Binder substitutions against a ComEA family DNA-binding protein

The most distinctive residue of the site was a helical leucine of the target, around which hydrophobic side chains from two binder helices gathered. The target was a ComEA family DNA-binding protein from Chloroflexota, possibly one domain of it, and the binder was a three-helix miniprotein of 66 residues. All structures and effects on binding described here were computed, not measured in a laboratory.

Target sequence: MSIHVAGAAERPGVYLLPHGSIVQDALDAAGGPTSSADLDRINLAADLEDGQRVYVPQMTASGTSTGEETHTSEIDPELMININTAGAAELELLPGIGPSLAKEIMDHRSANGLFNTADDLLAVSGIGPAKVEQIRDLITFH

Starting binder: SYNDELREFIQNFLNRILRLHIRKKRSKKTLIKFLKFLRKAAEKLTPEQAEKMKKKIDRIIKYVSQ

In silico complex, binder last:
Amino acid sequence: MSIHVAGAAERPGVYLLPHGSIVQDALDAAGGPTSSADLDRINLAADLEDGQRVYVPQMTASGTSTGEETHTSEIDPELMININTAGAAELELLPGIGPSLAKEIMDHRSANGLFNTADDLLAVSGIGPAKVEQIRDLITFH
Amino acid sequence: SYNDELREFIQNFLNRILRLHIRKKRSKKTLIKFLKFLRKAAEKLTPEQAEKMKKKIDRIIKYVSQ
């Protein structure tokens, strides 16, 4: 599969990749993103098609100050499911949460208001302390 | 549809994992933990889409692990 990488990649060019490769594979073949690449504007996990042009956007304005003073925690809001806005399909991604419990969670937040803590989930029938501990690190609230 | 919403959510989650890896903001061990969680969640897709998604996730695990 022939892929053209352009934009903010270290080595723009044409690369041969196996079928089933994704945009990240093309970027890696091109030496990875430059420091100016805008990774928030590229779909890294998208599938590639033969002959596809992958354009890596550049940041146009940083606006950003000195940086990442917020520390060190292994918990990142980007990797969490928002329990208050998630639909049934998203809730079912949680370990131990099937279609029935996902519906119970959605019904509870409709009837009783938004969840504020992981322990608030104990009010949902079928969710006990063990299940709350399983999902605590996977969910967020507003 | 349910299946489309789930597939889109997994795809977006994979993008976040890849960005965190490139930016070196999370340990490989933590990212692999989430990738394995998503791999199991992909089993709720239709059989054809589940197979395709699991292959993609396995490729990303390999990339993160290098």

That leucine was target Leu93. Binder helix 1 ran past it and on to target Asn43, Leu44 and Asp40, helix 2 reached target Leu79 and Leu138, and helix 3 lay against target Ile22. Each variant was made from the best design so far, called the reference, and compared with it. Residues not marked as the target's belong to the binder.

1. K52Q appeared inconsequential for predicted binding. Lys52 in helix 3 had formed a salt bridge with target Asp47, whereas glutamine made no lasting contact. The bridge was probably dispensable because Lys56 also paired with that aspartate. The starting design remained the reference.

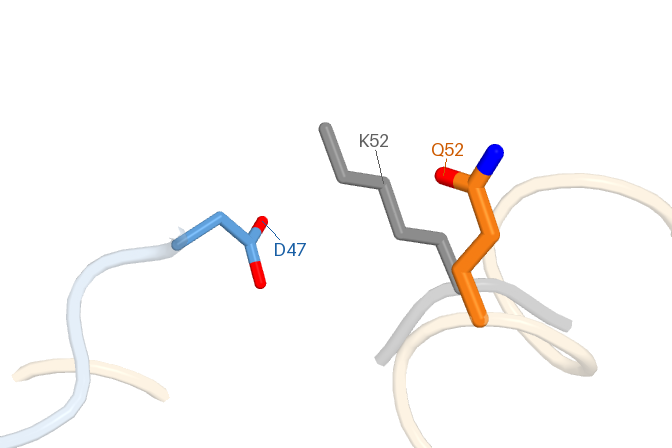
K52Q beside target Asp47, with the old side chain in gray, the new one in orange and target residues in blue. Throughout, dashed lines are the polar contacts of just the one model drawn; a bond that most other predictions lack is treated as absent in the text.

2. With Y2R/I22L, predicted binding appeared enhanced, and this variant became the reference. At the start of helix 1, arginine turned a hydrogen bond with target Glu92 into a salt bridge. At the far end, leucine kept the isoleucine's packing on target Pro33 and Leu39 and also reached target Gln24 and Leu44. Either change could have helped.

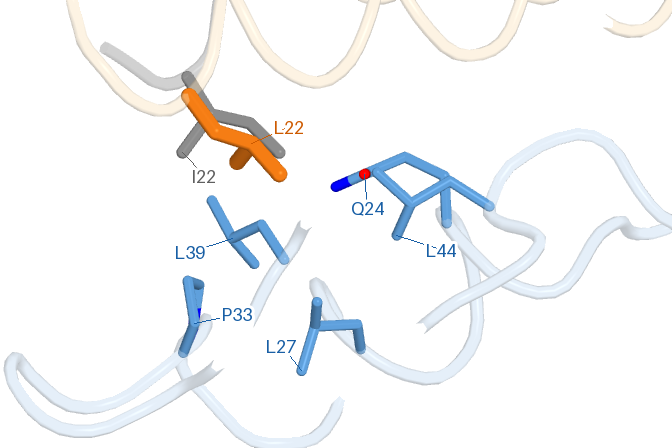
I22L among target Gln24, Leu27, Pro33, Leu39 and Leu44.

3. Predicted binding for R16L seemed far weaker than for the reference. Arg16, midway along helix 1, had hydrogen-bonded to the backbone of target Glu78. Leucine touched target Glu78 and Leu79 but could not donate that bond. Asn15 also lost its bonds to target Asn43 and Ala45, and Arg26 its bridge to target Asp76, suggesting that the arginine steadied a wider polar network in this design.

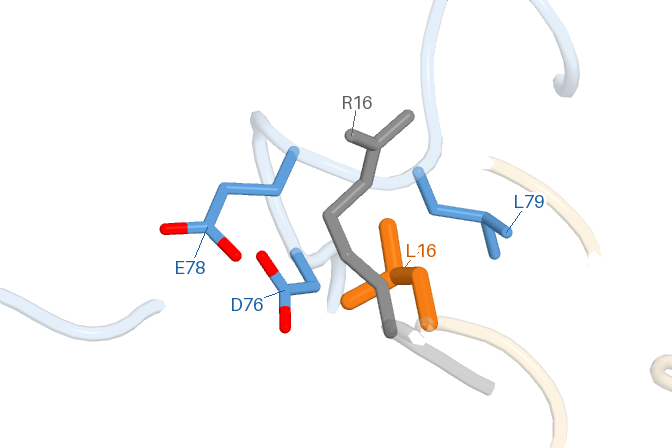
R16L near target Asp76, Glu78 and Leu79.

4. K55R moved predicted binding essentially nowhere and was not kept. Neither side chain at this helix 3 position held a contact with the target, and the charge was unchanged.

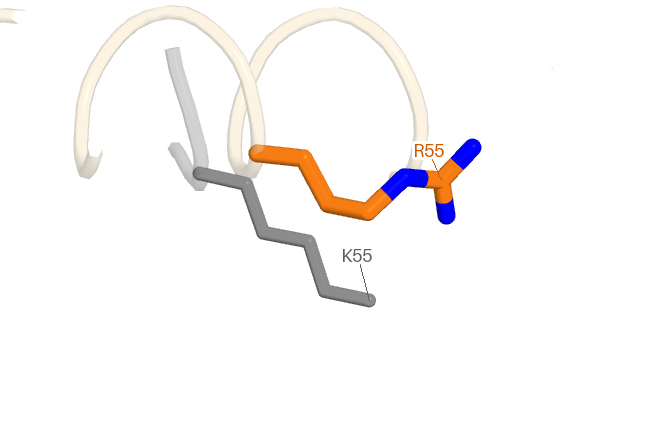
K55R, with no target residue near enough to be drawn.

5. K56R appeared detrimental to predicted binding. Arginine preserved the lysine's salt bridge with target Asp47 and its bond to the backbone of target Ala45, but packed against target Ala45 instead of Ile22. Leu22 also lost touch with target Pro33. The broader guanidinium group may have fitted less well, so Lys56 stayed.

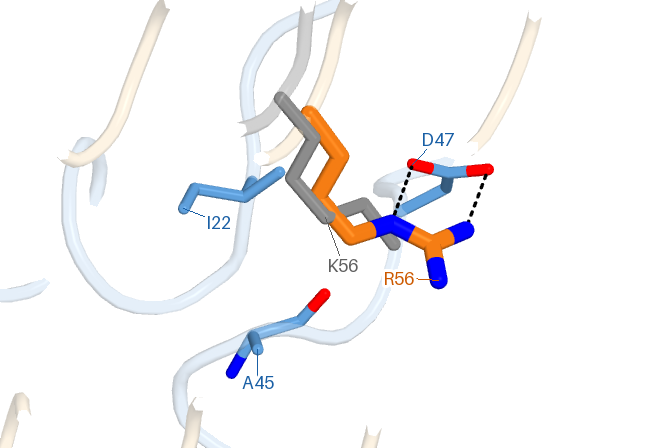
K56R beside target Ile22, Ala45 and Asp47.

6. In the presence of F9L/L22E, modelled binding appeared diminished. Leu9 kept the phenylalanine's contacts with target Glu90 and Leu93 and added target Ala89. Glu22 lost the leucine's packing on target Gln24 and Leu44 and brought a negative charge close to target Asp28. Repulsion beside a hydrophobic patch was the likelier cause, though the pair was tested together.

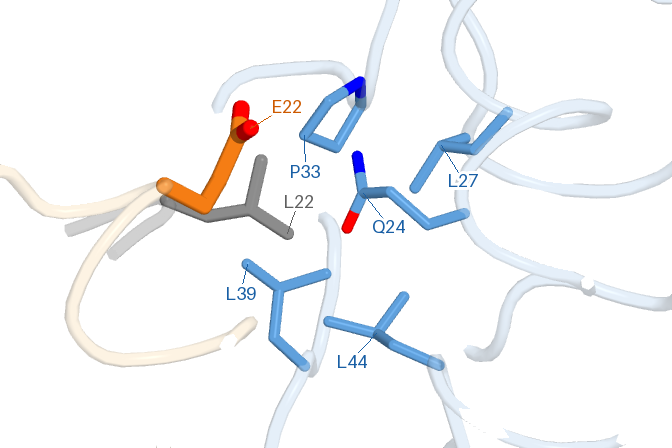
L22E among target Gln24, Leu27, Pro33, Leu39 and Leu44.

7. Computed binding for L6M/R19S seemed weaker than for the reference. Methionine met target Ala89 and Leu93 just as leucine had. Arg19 had lain against target Leu39 and formed a salt bridge with target Asp40, and the short serine hardly reached either. That loss offered the simpler explanation, without excluding a cost from Met6.

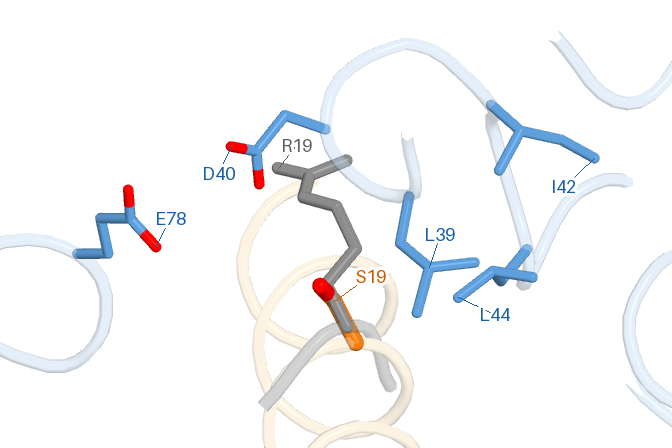
R19S near target Leu39, Asp40, Ile42 and Leu44.

8. L22M/K33R pushed predicted binding downward. Met22 retained target Pro33, Leu39 and Leu44 but lost target Gln24. In helix 2, Arg33 kept the lysine's bridge to target Asp137 and added packing there. These small differences did not clearly explain the decline or assign it to either substitution.

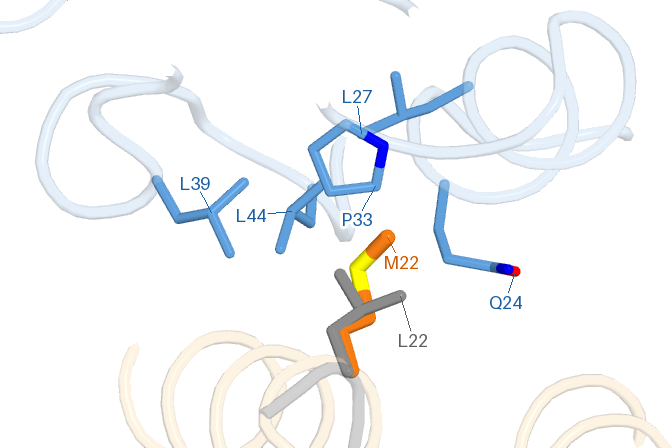
L22M among target Gln24, Leu27, Pro33, Leu39 and Leu44.

9. F13L/K56F appeared severely detrimental to predicted binding. Phe13 had rested on target Leu79, and Lys56 had made polar contacts with target Ala45 and Asp47. The variant could not be placed reliably on the target, so its contacts were unknown. A smaller hydrophobic side chain and an uncharged ring facing an aspartate were both plausible liabilities.

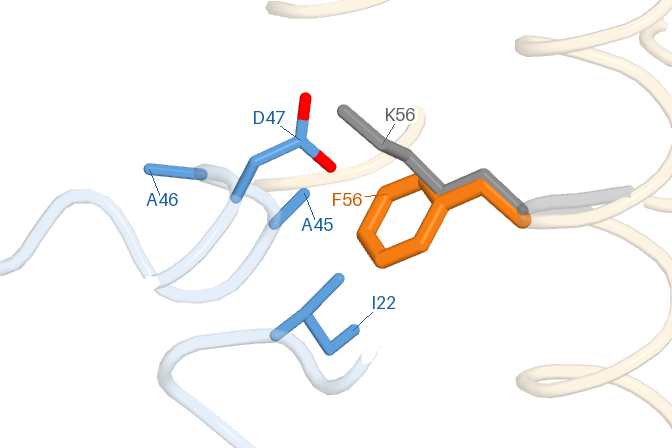
K56F laid onto the earlier design's pose, beside target Ile22, Ala45, Ala46 and Asp47.

10. With F9L/L20K, modelled binding appeared enhanced, and both substitutions entered the reference. Leu20 had touched only target Leu79, whereas lysine kept that contact and formed salt bridges with target Asp76 and Glu78. Its hydrocarbon stem and charged tip suited this partly greasy, partly acidic loop. Leu9 again added target Ala89, and Phe13 shifted from target Leu79 to Leu93.

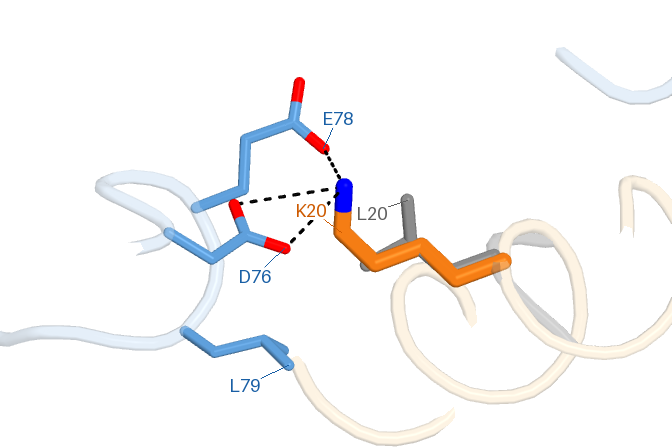
L20K beside target Asp76, Glu78 and Leu79.

11. Predicted binding for R16L, made on this new reference, seemed level with it. As in variant 3, leucine gave up the backbone bond to target Glu78 and packed on target Glu78 and Leu79, but this time the Asn15 and Arg26 contacts survived. Lys20 may now have held that loop well enough to make the arginine expendable. Arg16 was retained.

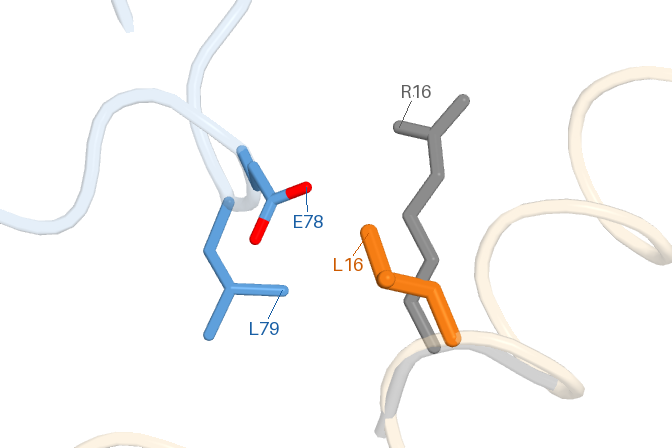
R16L near target Glu78 and Leu79.

12. R19M/R59Y pushed predicted binding sharply downward. Methionine packed on target Leu39 and Leu44 but forfeited the bridge to target Asp40 and the backbone bonds to target Leu39 and Ile42. In helix 3, Tyr59 traded a backbone bond to target Gly20 for packing on target Ile22 and a bond to target Asp25. Asn15 again lost hydrogen bonds. Together with variant 7, this implicated Arg19, though it was never changed alone.

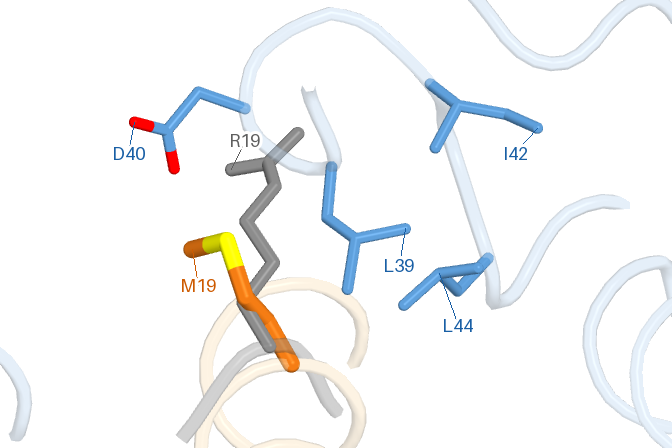
R19M near target Leu39, Asp40, Ile42 and Leu44.

13. K20L appeared detrimental to computed binding. The restored leucine touched target Asp76 and Leu79, but the salt bridges to target Asp76 and Glu78 were gone. Because Leu9 stayed in place, this reversal isolated a benefit from Lys20, most likely through its charge.

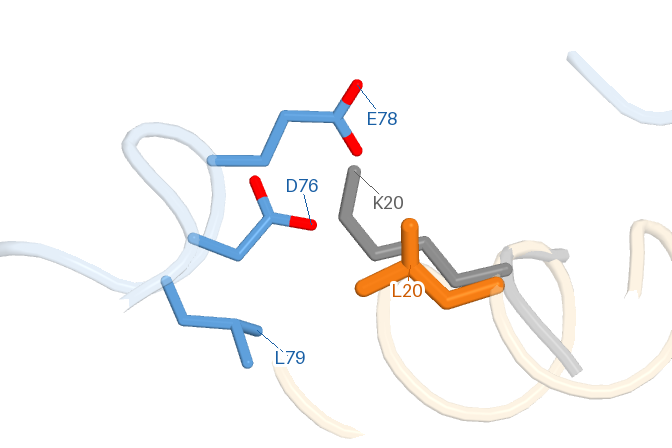
K20L beside target Asp76, Glu78 and Leu79.

14. In the presence of R2Y, predicted binding appeared unaffected, and Arg2 stayed. Tyrosine packed on target Ala89 and Glu92 as arginine had, with a hydrogen bond replacing the salt bridge. This hinted that I22L had supplied the gain in variant 2, although the background had since changed.

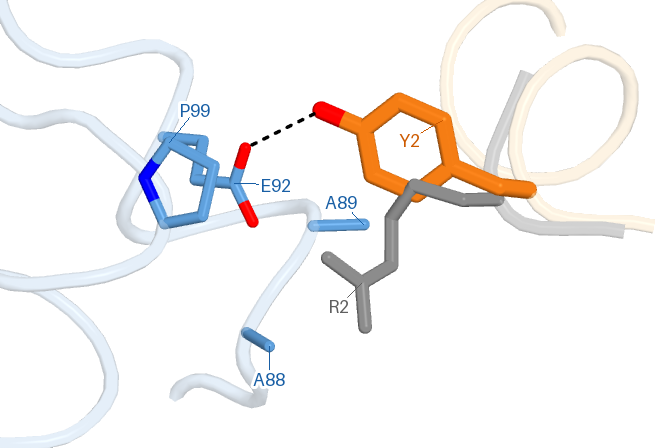
R2Y near target Ala88, Ala89, Glu92 and Pro99.

15. Modelled binding for L18V seemed weaker than for the reference. The shorter valine still met target Gln24 and Leu44 but no longer reached target Ala45. Its helix 1 neighbours Asn15 and Arg19 lost backbone bonds to target Leu44 and Ile42, respectively. Leucine probably seated this stretch better, and it also favors a helix more than valine does.

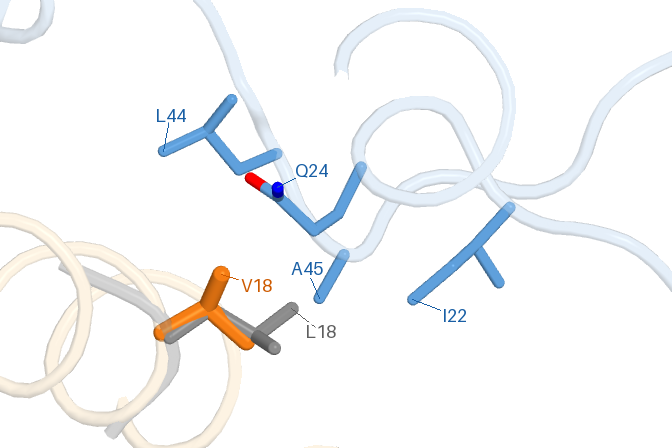
L18V among target Ile22, Gln24, Leu44 and Ala45.

16. F13Q/R26I pushed predicted binding steeply downward. Gln13 exchanged aromatic packing on target Leu93 for a bond to the backbone of target Leu79. In the loop after helix 1, Ile26 lost the arginine's bridge to target Asp76 and only grazed target Leu79. Each substitution removed a well-matched contact, and their shares could not be separated.

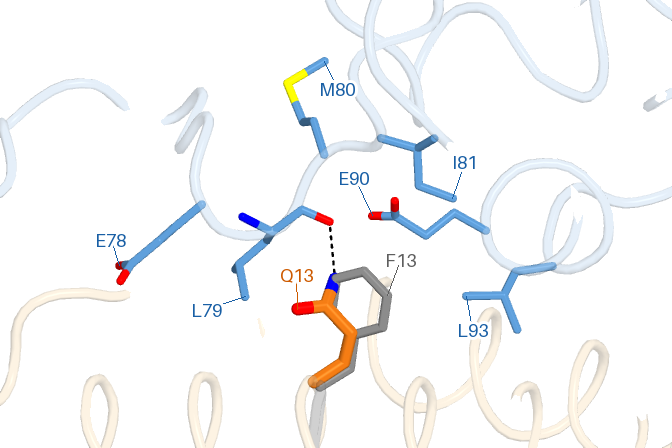
F13Q near target Leu79, Met80, Ile81, Glu90 and Leu93.

17. R26I/L31F appeared strongly detrimental to predicted binding. The bridge to target Asp76 was lost again. In helix 2, Leu31 had only brushed target Leu79, and phenylalanine found no lasting partner. Leu6 and Phe13 also came away from target Leu93. The repeated decline pointed to Arg26, though the bulkier Phe31 might have disturbed the binder's own packing.

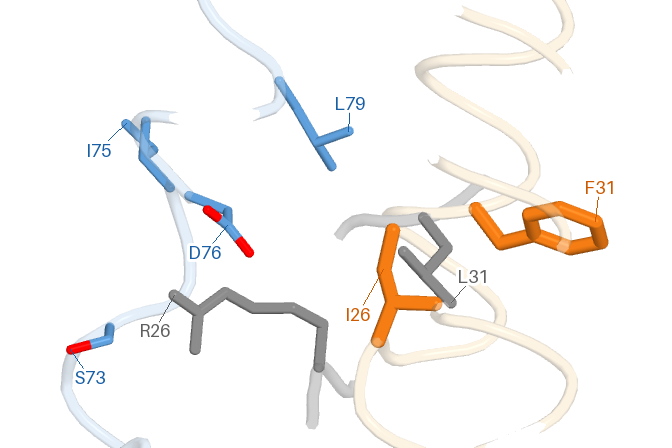
R26I/L31F near target Ser73, Ile75, Asp76 and Leu79.

18. With I60Q, computed binding appeared enhanced, and the variant became the reference. Glutamine in helix 3 kept the isoleucine's packing on target Ile22 and added a hydrogen bond to target Asp25, so a polar tip seemed to suit this edge. Elsewhere, Phe13 regained target Leu79, Phe34 reached target Met80, and Leu14 took over target Ala45 from Gln11 and Leu18.

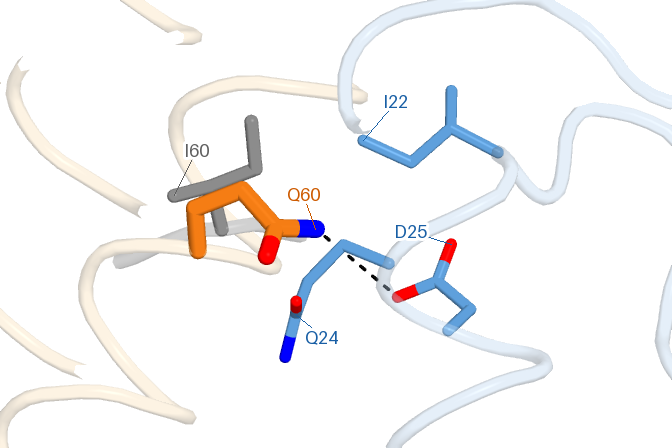
I60Q beside target Ile22, Gln24 and Asp25.

19. Predicted binding for F13N/N15F seemed far weaker than for the reference, and no reliable arrangement of the complex emerged. Phe13 had packed on target Leu79, Ile81 and Leu93, while Asn15 had hydrogen-bonded to target Asn43 and the backbone of target Leu44 and Ala45. The pair put a polar group at a hydrophobic position and a ring at a polar one, and either could have been responsible.

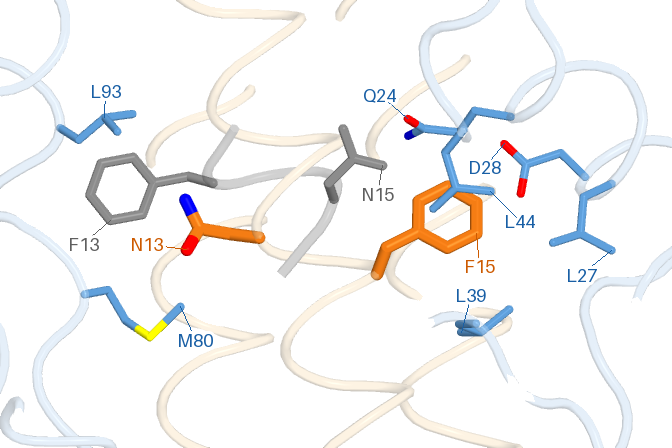
F13N/N15F with target Gln24, Leu27, Asp28, Leu39, Leu44, Met80 and Leu93.

The best design overall was variant 18, carrying Y2R/F9L/L20K/I22L/I60Q. Its interface was modelled with confidence, and its predicted binding was far better than that of the starting design.

Final binder: SRNDELRELIQNFLNRILRKHLRKKRSKKTLIKFLKFLRKAAEKLTPEQAEKMKKKIDRQIKYVSQ

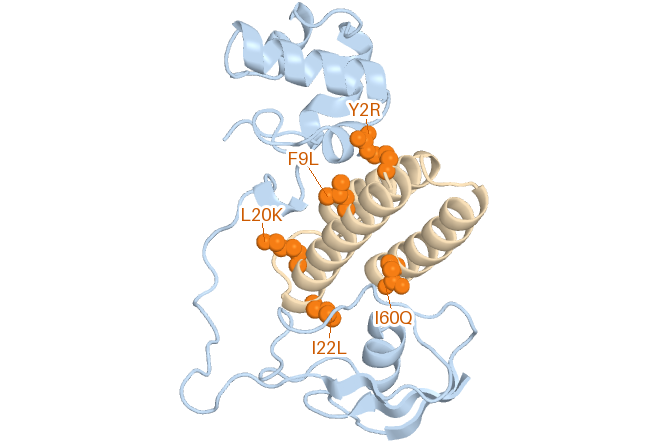
The final complex, with the target in pale blue, the binder in pale orange and side chains that differ from the start as orange spheres.

The predictions favored a hydrophobic cluster around target Leu93, Leu79 and Ile81, supplied by Leu6, Leu9, Ile10, Phe13, Phe34, Phe37 and Ala41, although most of these were never varied. They also favored leucine at positions 18 and 22 against target Leu44, and kept Asn15 bonded to the target loop from Asn43 to Ala45. The acidic surroundings suited long, positively charged side chains: Lys20 and Arg26 at target Asp76 and Glu78, Arg19 near target Asp40, and Lys56 at target Asp47. Position 60 did better with glutamine, which could both pack and bond to target Asp25.

Positions 2, 52 and 55 tolerated the substitutions tried, while position 16 tolerated leucine only after F9L/L20K. The predictions argued against shortening Leu18, exchanging Lys56 for arginine or removing the charge at position 20. On the weaker evidence of paired substitutions, they also disfavored an acid at position 22 and any loss of Phe13, Asn15, Arg19 or Arg26.